Mutational analysis of a nanobody against an alphaproteobacterial toxin

The target is a toxin from Alphaproteobacteria; the sequence may be one domain of it.

Target sequence: MPAPEKQRYRLTPKALGDLEEIWRYSAETWSSDQADIYIDELSHLFETIAVSPDMARERTEFTPPVRIHPHRSHLIVYTMERDEVIILRLLGGAQNWQAILSALD
Starting nanobody: QVQLVESGGGLVQAGGSLRLSCTASGRTSLVRYMAWFRQAPGKEREFLATVRWSSGSTYYMDSVKGRFTISRDKGKNTVYLQMDSLKPEDTAVYYCTAGFGIYSSNAYWGQGTQVTVSS

Modelled complex:
Amino acid sequence: MPAPEKQRYRLTPKALGDLEEIWRYSAETWSSDQADIYIDELSHLFETIAVSPDMARERTEFTPPVRIHPHRSHLIVYTMERDEVIILRLLGGAQNWQAILSALD
Amino acid sequence: QVQLVESGGGLVQAGGSLRLSCTASGRTSLVRYMAWFRQAPGKEREFLATVRWSSGSTYYMDSVKGRFTISRDKGKNTVYLQMDSLKPEDTAVYYCTAGFGIYSSNAYWGQGTQVTVSS
């Protein structure tokens, strides 16, 4: 686990809330150990996104434009600001995510 | 939404030992690592060691490797820094940090605890 590099990301308050809900749901449904495993997967995924933010296309149909990366049962919604990746939301794939994201205008 | 409180700092003679503690409270389910930094007067803040919360795997900077040991107690939401063979140049304010990922800019910080090593 090397020292911090230039490629960093930031989580919004809503993204932190989404992550806590994911942890809580997973812990209640399976176990706290399984919840920790999945949250650690997401932590590593965000590091990957920060290194290669273009891995998902920019969706200009939203204001502001966002990028969406699917992972298991969730959608990772992010954008770029001044070379920093901003994790905006983590939404369930079964949610009406298009309506949720359009309401953020 | 995560509060970190350090303790265990103080005055110690060169060659001595101290054990620092840092306890996290609040929204701790999202704390996936904890780490120690220090800042000596007139110097930049220096990363020392980190531990991944779930696995307990550790990483150390060369400057403290072999003398400092980071460990954690998941049940107490606490990280420790055992500091052995202390030198006057280890004198600094020691800070605990925690967050969702080591590359996240959303790190939480404690207020720091002073360590002073006299010759």
């Amino acid at each position: 686990m090397p020292a911090p590099e230039k490629q960093r990301y930031r989580l919004t308050p809503k993204a932190l809330g989404d992550l806590e809900e994911i942890w809580r749901y997973s812990a209640e449904t399976w176990s706290s150990d399984q919840a920790d495993i999945y949250i650690d997967e997401l932590s590593h995924l965000f590091e990957t996104i920060a290194v290669s933010p273009d891995m998902a296309r920019e969706r200009t149909e939203f204001t502001p434009p966002v990028r969406i990366h699917p992972h298991r049962s969730h959608l990772i919604v992010y954008t770029m600001e001044r070379d920093e990746v901003i994790i905006l939301r983590l939404l369930g794939g079964a949610q009406n995510w298009q309506a949720i994201l359009s309401a953020l205008d | 939404q995560v509060q970190l409180v350090e303790s265990g700092g103080g005055l110690v003679q060169a060659g001595g030992s101290l054990r620092l503690s840092c306890t996290a409270s609040g929204r701790t389910s999202l704390v996936r690592y904890m780490a120690w930094f220090r800042q000596a007067p007139g110097k930049e803040r220096e990363f020392l060691a980190t531990v991944r919360w779930s696995s307990g795997s550790t990483y150390y900077m060369d400057s403290v490797k072999g003398r400092f040991t980071i460990s954690r107690d998941k049940g107490k939401n606490t990280v420790y820094l055992q500091m052995d063979s202390l030198k006057p140049e280890d004198t600094a304010v020691y800070y605990c940090t925690a967050g969702f990922g080591i590359y996240s800019s959303n790190a939480y910080w404690g207020q720091g605890t002073q360590v002073t090593v006299s010759s």

The structures and binding effects described here were all computed; none was measured. Residues are numbered sequentially along each chain.

1. The first mutant carried S29Y + Y59F + Y103F + S105G. In the starting design, the current lead, CDR1 Ser29 touched the target's Trp23 and CDR2 Tyr59 touched Met1. In CDR3, Tyr103 lay against Pro4 and Glu47 and paired backbone to backbone with Tyr9, while the Ser105 side chain hydrogen-bonded to Glu84 and the Tyr9 backbone. For binding to the target, the set was predicted to be detrimental. Tyr29 added contact with Glu20, but Phe103 shifted to Lys6 and lost its backbone pairing. Gly105 kept its own pairing with Tyr9 but, lacking a side chain, could not keep the other hydrogen bonds, which probably contributed.

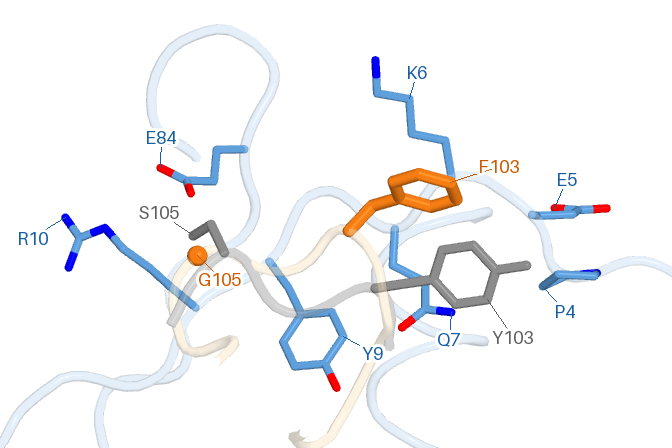
Close-up of Y103F and S105G, with old side chains gray, new ones orange and target residues, including Tyr9 and Glu84, blue. Each close-up shows one of several predicted models, with close polar atoms joined by dashes; the text goes by what most predictions agree on, which may be fewer bonds.

2. The next mutant, S55D + G99S + F100I + I102S, mostly changed CDR3. Phe100 had been buried among the target's Leu11, Leu19, Ile39, Leu42, Ser43 and Phe46, and Ile102 had rested on Met1. Residues 55 and 99 had no steady target contact. Carrying these mutations, the binder was predicted to be far weaker than the current lead. Ile100 kept its backbone hydrogen bond to Ser43 but touched only Leu11 of the former pocket, and Ser102 turned to Glu47. The likely reason is lost hydrophobic contact, since isoleucine is smaller than phenylalanine and serine is polar.

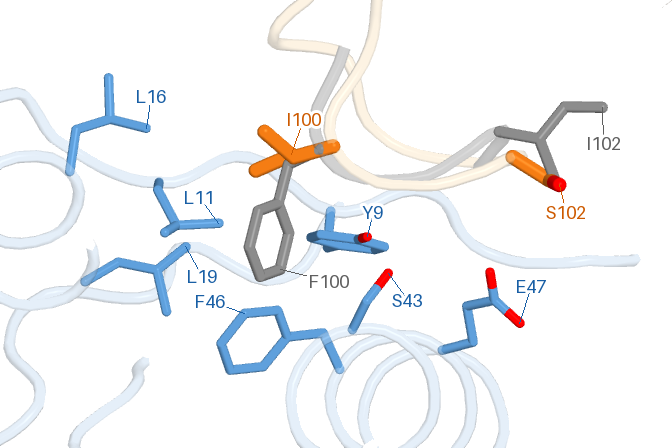
Close-up of F100I and I102S, with target residues including Leu11, Leu19, Ser43 and Phe46.

3. L30K + R52I + F100Y touched three loops. CDR1 Leu30 had sat on the target's Leu16, Leu19 and Glu20; CDR2 Arg52 had contacted Met1 and hydrogen-bonded to His44; Phe100 had filled the pocket just described. The set was evaluated for its effect on binding, and the predicted call was strongly unfavorable. The binder adopted a different pose, in which Lys30 and Tyr100 had no steady contact and Ile52 met Val51. Charge at position 30 and a hydroxyl at position 100 probably suit these greasy surfaces poorly, though the mutations were not separated.

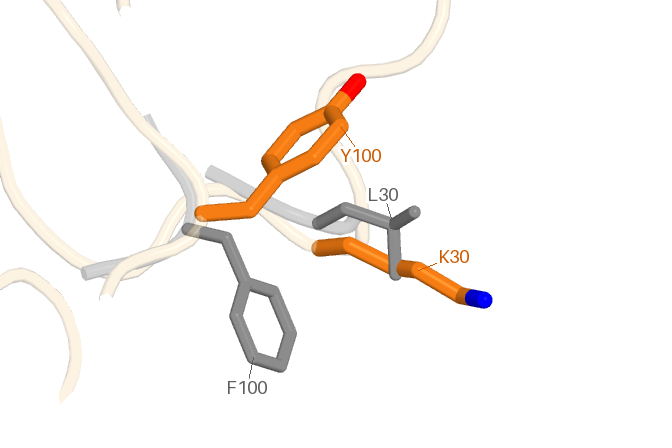
Close-up of F100Y and L30K, the old binder laid onto the new pose, with no target residue near enough to be drawn.

4. R27A + T50V + G101A + Y103H followed. CDR1 Arg27 had formed a salt bridge with the target's Glu20, CDR2 Thr50 had touched Met1, Gly101 had lain near Tyr9 and Ser43, and Tyr103 had its Pro4, Glu47 and Tyr9 contacts. For binding to the target, this combination was predicted to be highly detrimental. Val50 still reached Met1 and Ala101 met Tyr9, but His103 moved to Pro4 and Lys6, without the backbone pairing. Alanine cannot replace arginine's charge, so losing the Glu20 salt bridge is a plausible part of the cost.

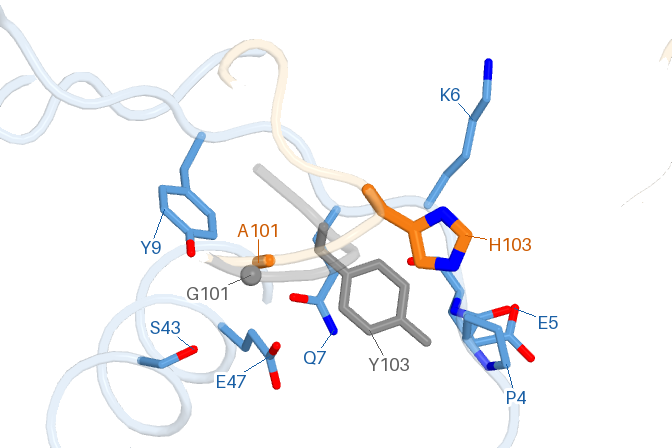
Close-up of Y103H and G101A, with target residues including Pro4, Lys6, Tyr9 and Glu47.

5. S29Y + I102P + Y103K returned to Trp23, Met1 and the Tyr103 site, respectively. Carrying these mutations, the binder was predicted to be about equal to the current lead, which was therefore kept. Tyr29 touched both Glu20 and Trp23, and Pro102 moved from Met1 to Glu47. Lys103 retained the backbone pairing with Tyr9 and lay along Ala3, Tyr9, Glu47 and Val51. Lysine's long chain and its charge, opposite to that of Glu47, may explain why it was tolerated.

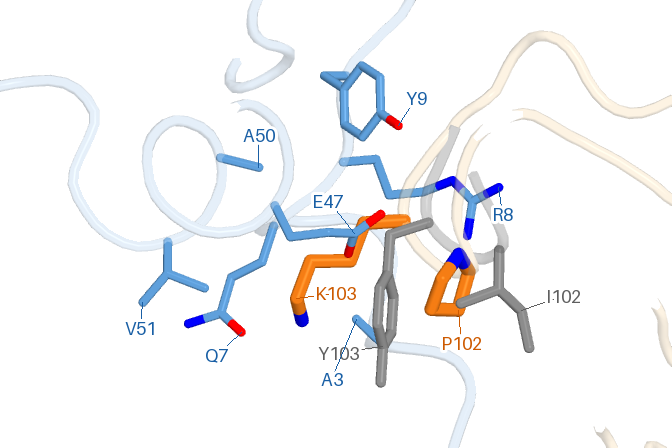
Close-up of Y103K and I102P, with target residues including Ala3, Tyr9, Glu47 and Val51.

6. S29L + L30S + S104L + S105G altered CDR1 and CDR3 together. Besides the contacts of residues 29, 30 and 105 already described, Ser104 had touched the target's Tyr9 and made a backbone hydrogen bond to Arg8. The set was evaluated for its effect on binding, and the predicted call was strongly unfavorable. The model gave no trustworthy placement, so new contacts cannot be read. Serine at position 30 would offer little to Leu16 and Leu19, a possible factor among four.

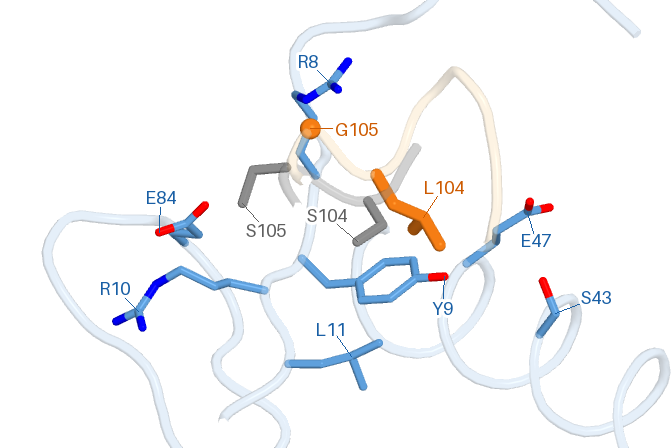
Close-up of S104L and S105G, the variant laid onto the earlier design's pose, with target residues including Arg8, Tyr9 and Glu84.

7. R32M + F100Y + S104D came next. CDR1 Arg32 had formed salt bridges with the target's Asp36 and Asp40 and had also touched Ile39; Phe100 and Ser104 had their pocket and Tyr9 contacts. For binding to the target, the set was predicted to be highly detrimental. Again no reliable pose emerged. Methionine cannot form Arg32's salt bridges, which may have contributed, but the three mutations cannot be told apart.

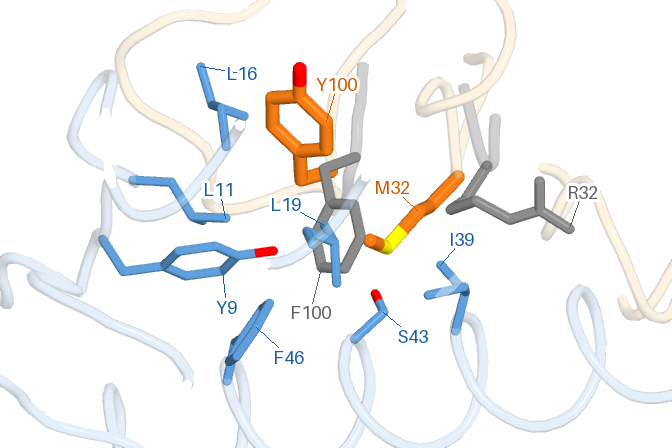
Close-up of F100Y and R32M, with target residues including Leu11, Leu19, Ile39 and Phe46.

8. Y103D + S104L + N106D stayed within CDR3. Asn106 had touched the target's Arg10 and Leu11, its side chain hydrogen-bonding to the Leu11 backbone. Carrying these mutations, the binder was predicted to be weaker than the current lead. The pose shifted: Asp103 sat by Lys6 and Gln7, while Leu104 and Asp106 held no steady contact. Asp103 was suitably charged for Lys6, but that apparently did not offset the contacts lost at the neighboring positions.

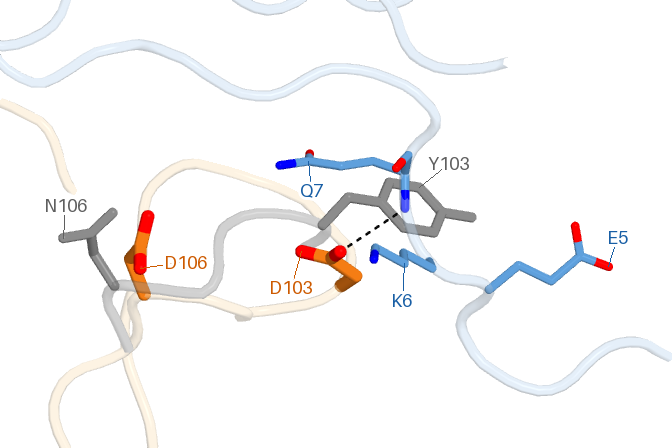
Close-up of Y103D and N106D, the old binder laid onto the new pose, with the target's Glu5, Lys6 and Gln7.

9. R32N + I102Y + S104V replaced the residue facing Asp36 and Asp40, the one on Met1 and the one on Tyr9. The set was evaluated for its effect on binding, and the predicted call was neutral, so the current lead stood. Asn32 hydrogen-bonded to Asp40 and Ser43, Tyr102 stayed on Met1, and Val104 only grazed Ala3 and Pro4. Arg52 formed a new salt bridge with Asp40, which may have made up for the charge lost at position 32.

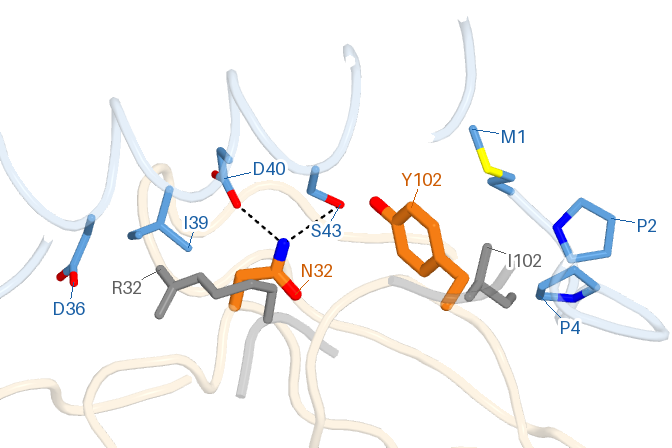
Close-up of I102Y and R32N, with target residues including Met1, Asp36, Asp40 and Ser43.

10. S54K + Y59N + G101N included two CDR2 changes. Ser54 had hydrogen-bonded to the target's Asp40, Tyr59 had touched Met1, and Gly101 had made only slight contact. For binding to the target, the set was predicted to be detrimental. Lys54 hovered near Asp33, Asp36 and Asp40, Asn59 lost Met1, and Asn101 gained a hydrogen bond to the Tyr9 backbone. Lysine's charge should suit those aspartates, so the contacts explain the result only partly; smaller, more polar Asn59 may be one cause.

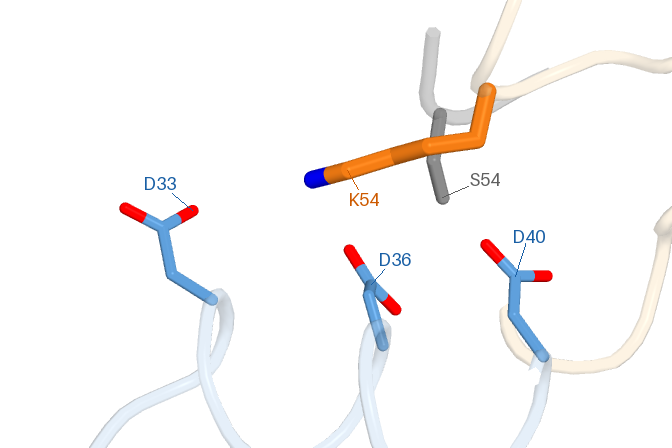
Close-up of S54K, with the target's Asp33, Asp36 and Asp40.

11. R32L + G101N + N106R changed the Asp36/Asp40 site, the glycine near Tyr9 and the asparagine on Arg10 and Leu11. Carrying these mutations, the binder was predicted to be far weaker than the current lead. In a shifted pose, Leu32 kept only Ile39, and Arg106 moved to Pro13 and Leu16, giving up the hydrogen bond to Leu11. Placing a positive charge where asparagine had faced Arg10 probably helped to push residue 106 away.

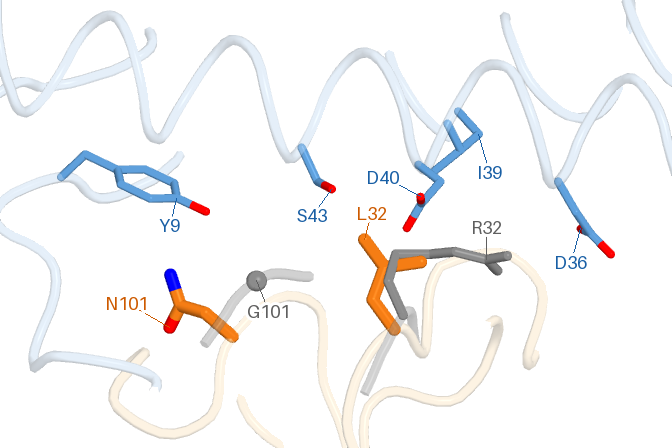
Close-up of R32L and G101N, with target residues including Tyr9, Asp36, Ile39 and Asp40.

12. S29F + L30K + R32K + Y103F put three changes in CDR1, at the residues over Trp23, Leu16/Leu19 and Asp36/Asp40, and one in CDR3 at the Tyr9 pairing site. The set was evaluated for its effect on binding, and the predicted call was strongly unfavorable. No dependable pose was obtained. Lys32 preserved the positive charge, so charge loss there cannot be blamed; Lys30 facing hydrophobic leucines is a likelier problem.

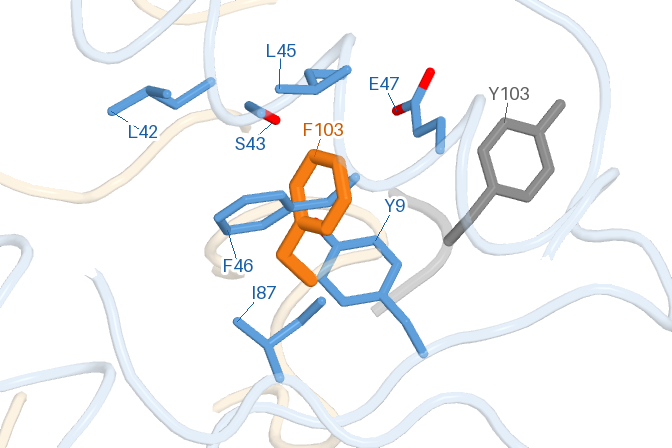
Close-up of Y103F, the variant laid onto the earlier design's pose, with target residues including Tyr9, Phe46 and Glu47.

13. T50N + Y103F + Y108W affected the Met1 contact, the Tyr9 pairing site and a CDR3 tyrosine that had only grazed Leu16. For binding to the target, the set was predicted to be beneficial, and this mutant became the current lead. Phe103 kept the backbone pairing and lay against Tyr9 and Glu47. Asn50 made only slight contact with Met1, and Trp108 had no steady contact. Phe103's aromatic contact with Tyr9 may have helped, but the contacts do not clearly account for the gain.

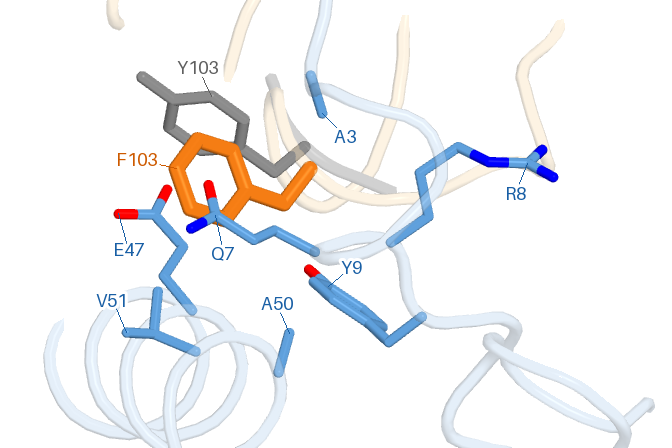
Close-up of Y103F, with target residues including Ala3, Tyr9, Glu47 and Val51.

14. L30I + R52V + S104Y was built on that new lead, in which Arg52 touched His44 and formed a salt bridge with Glu47. Leu30 still covered Leu16, Leu19 and Glu20, and Ser104 still touched Tyr9. Carrying these mutations, the binder was predicted to be far weaker than the current lead. Ile30 reproduced all of leucine's contacts, whereas Val52 had none and Tyr104 only brushed Gln7. Valine cannot replace arginine's charge, so the lost salt bridge is a reasonable suspect, alongside the bulkier residue 104.

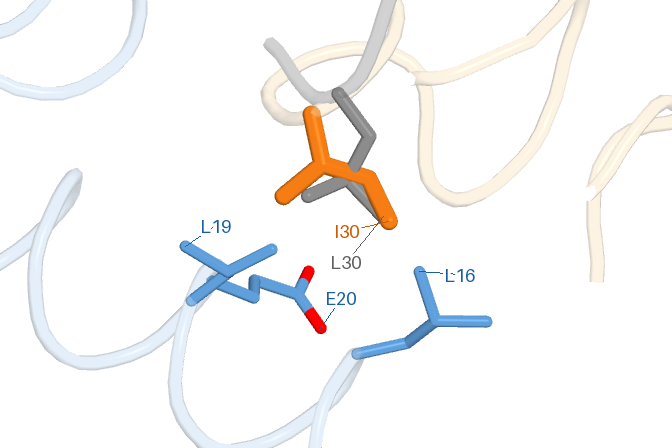
Close-up of L30I, with the target's Leu16, Leu19 and Glu20.

15. R32I + N50T + F100T + F103M restored the original Thr50 and changed three other contact residues: Arg32 at Asp36 and Asp40, Phe100 in its hydrophobic pocket, and Phe103 on Tyr9 and Glu47. The set was evaluated for its effect on binding, and the predicted call was favorable; it became the current lead. Ile32 touched Ile39, Asp40 and Ser43, Thr50 regained Met1, and Thr100 kept only its backbone hydrogen bond to Ser43. Met103 paired with Arg8 as well as Tyr9, and Arg52 took up a salt bridge with Asp40. That may have offset the charge lost at position 32, but the contacts do not explain why losing Phe100 was tolerated.

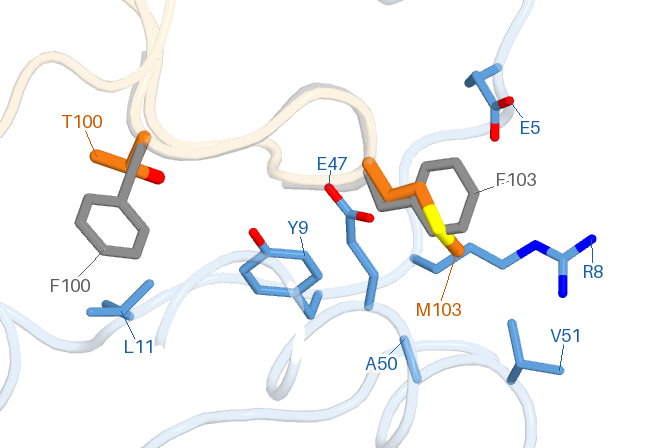
Close-up of F103M and F100T, with target residues including Arg8, Tyr9, Leu11 and Glu47.

16. S29K + R52N + M103I + S105G altered the Trp23 contact, the new Arg52–Asp40 salt bridge, the Met103 pairing and Ser105, which now touched Gln7 and paired with Tyr9. For binding to the target, the set was predicted to be highly detrimental. The pose shifted. Lys29 stayed on Trp23 and Gly105 kept its pairing, but Asn52 retained only a hydrogen bond to Asp40 and Ile103 had no steady contact. Asparagine's lack of charge probably weakened the Asp40 site.

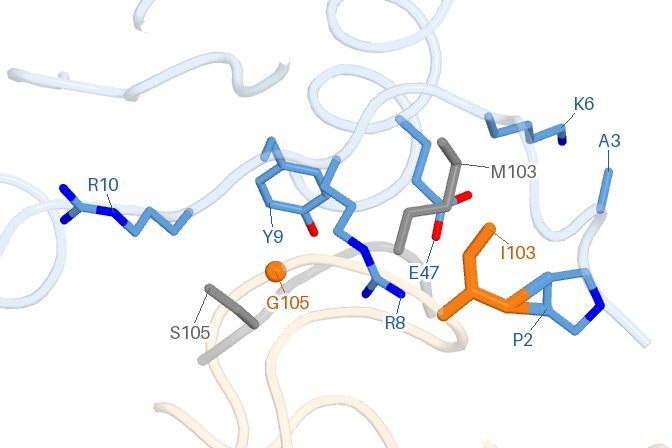
Close-up of M103I and S105G, with target residues including Ala3, Arg8, Tyr9 and Glu47.

17. L30V + I32V + Y33R + S104T made three CDR1 changes and one in CDR3. Leu30 and Ile32 had covered Leu16, Leu19 and Ile39, Tyr33 had no steady contact, and Ser104 had touched Tyr9. Carrying these mutations, the binder was predicted to be far weaker than the current lead. There was no reliable pose to interpret. Valine's smaller side chain may cover the hydrophobic patch less fully, but Arg33 could equally be responsible.

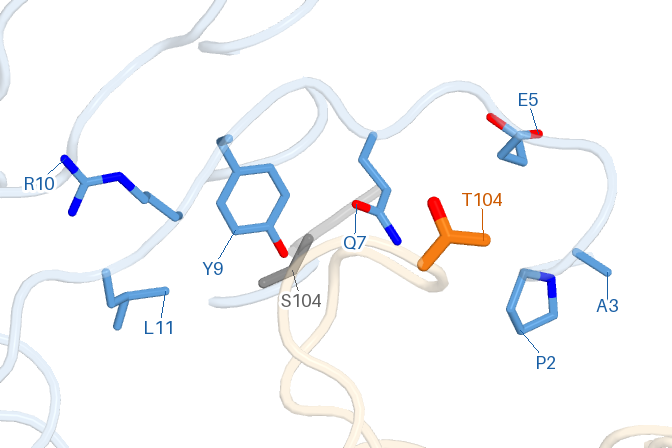
Close-up of S104T, the variant laid onto the earlier design's pose, with target residues including Ala3, Gln7, Tyr9 and Arg10.

18. L30N + T100V + S105P changed the leucine on Leu16 and Leu19, the threonine whose backbone bonded to Ser43, and the serine paired with Tyr9. The set was evaluated for its effect on binding, and the predicted call was strongly unfavorable. In a different pose, Asn30 hydrogen-bonded to the Leu11 backbone, Val100 met Tyr9, Ser43 and Phe46, and Pro105 only brushed His44. Proline has no backbone N–H to donate, so it probably disfavored the pairing with Tyr9.

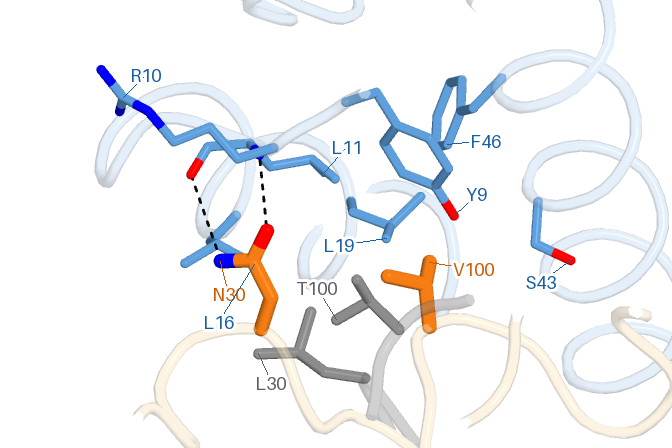
Close-up of T100V and L30N, with target residues including Tyr9, Leu11, Ser43 and Phe46.

The best-predicted design was therefore the mutant from trial 15. Relative to the start, it carries R32I + F100T + Y103M + Y108W.

Final design: QVQLVESGGGLVQAGGSLRLSCTASGRTSLVIYMAWFRQAPGKEREFLATVRWSSGSTYYMDSVKGRFTISRDKGKNTVYLQMDSLKPEDTAVYYCTAGTGIMSSNAWWGQGTQVTVSS

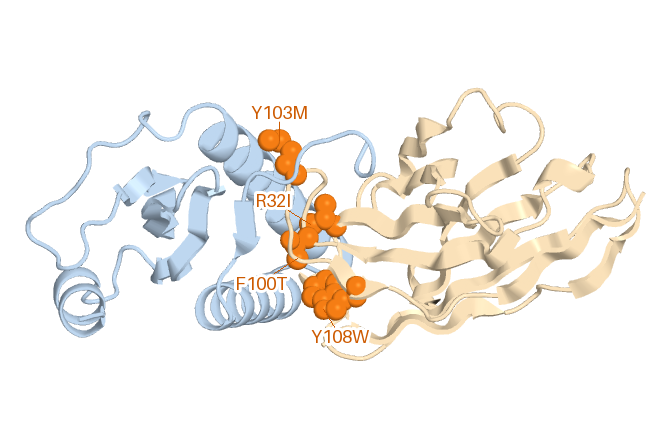
The whole final complex, with the target pale blue, the binder pale orange and the side chains that differ from the start shown as orange spheres.

What this target wants from a binder, as far as the predictions show, is a CDR3 that pairs with the strand at Tyr9 while CDR1 and CDR2 cover the nearby helices. At position 103, they favor a side chain that reaches Tyr9 and Glu47 while the backbone stays paired: methionine appeared in the best design, phenylalanine gave mixed results, and lysine was tolerated in one set. Ser105 and Asn106 are best kept, since every set that changed either scored worse.

In CDR1, leucine at position 30 is the safest choice over Leu16 and Leu19; every set replacing it did far worse, although isoleucine kept its contacts. Arg27 suits Glu20. In CDR2, arginine at position 52 suits the acidic Asp40 and Glu47, and every set without it fell far behind. Position 32 is more flexible: isoleucine was part of the best design and asparagine was tolerated, but leucine, methionine, lysine and valine appeared only in poor sets. Threonine at position 100 is acceptable in the best design's context, though other replacements there failed.

The predictions advise against polar or charged residues at position 30, uncharged ones at position 52, and glycine or proline at position 105. Because mutations were always tested in groups, these remain preferences to be checked one at a time.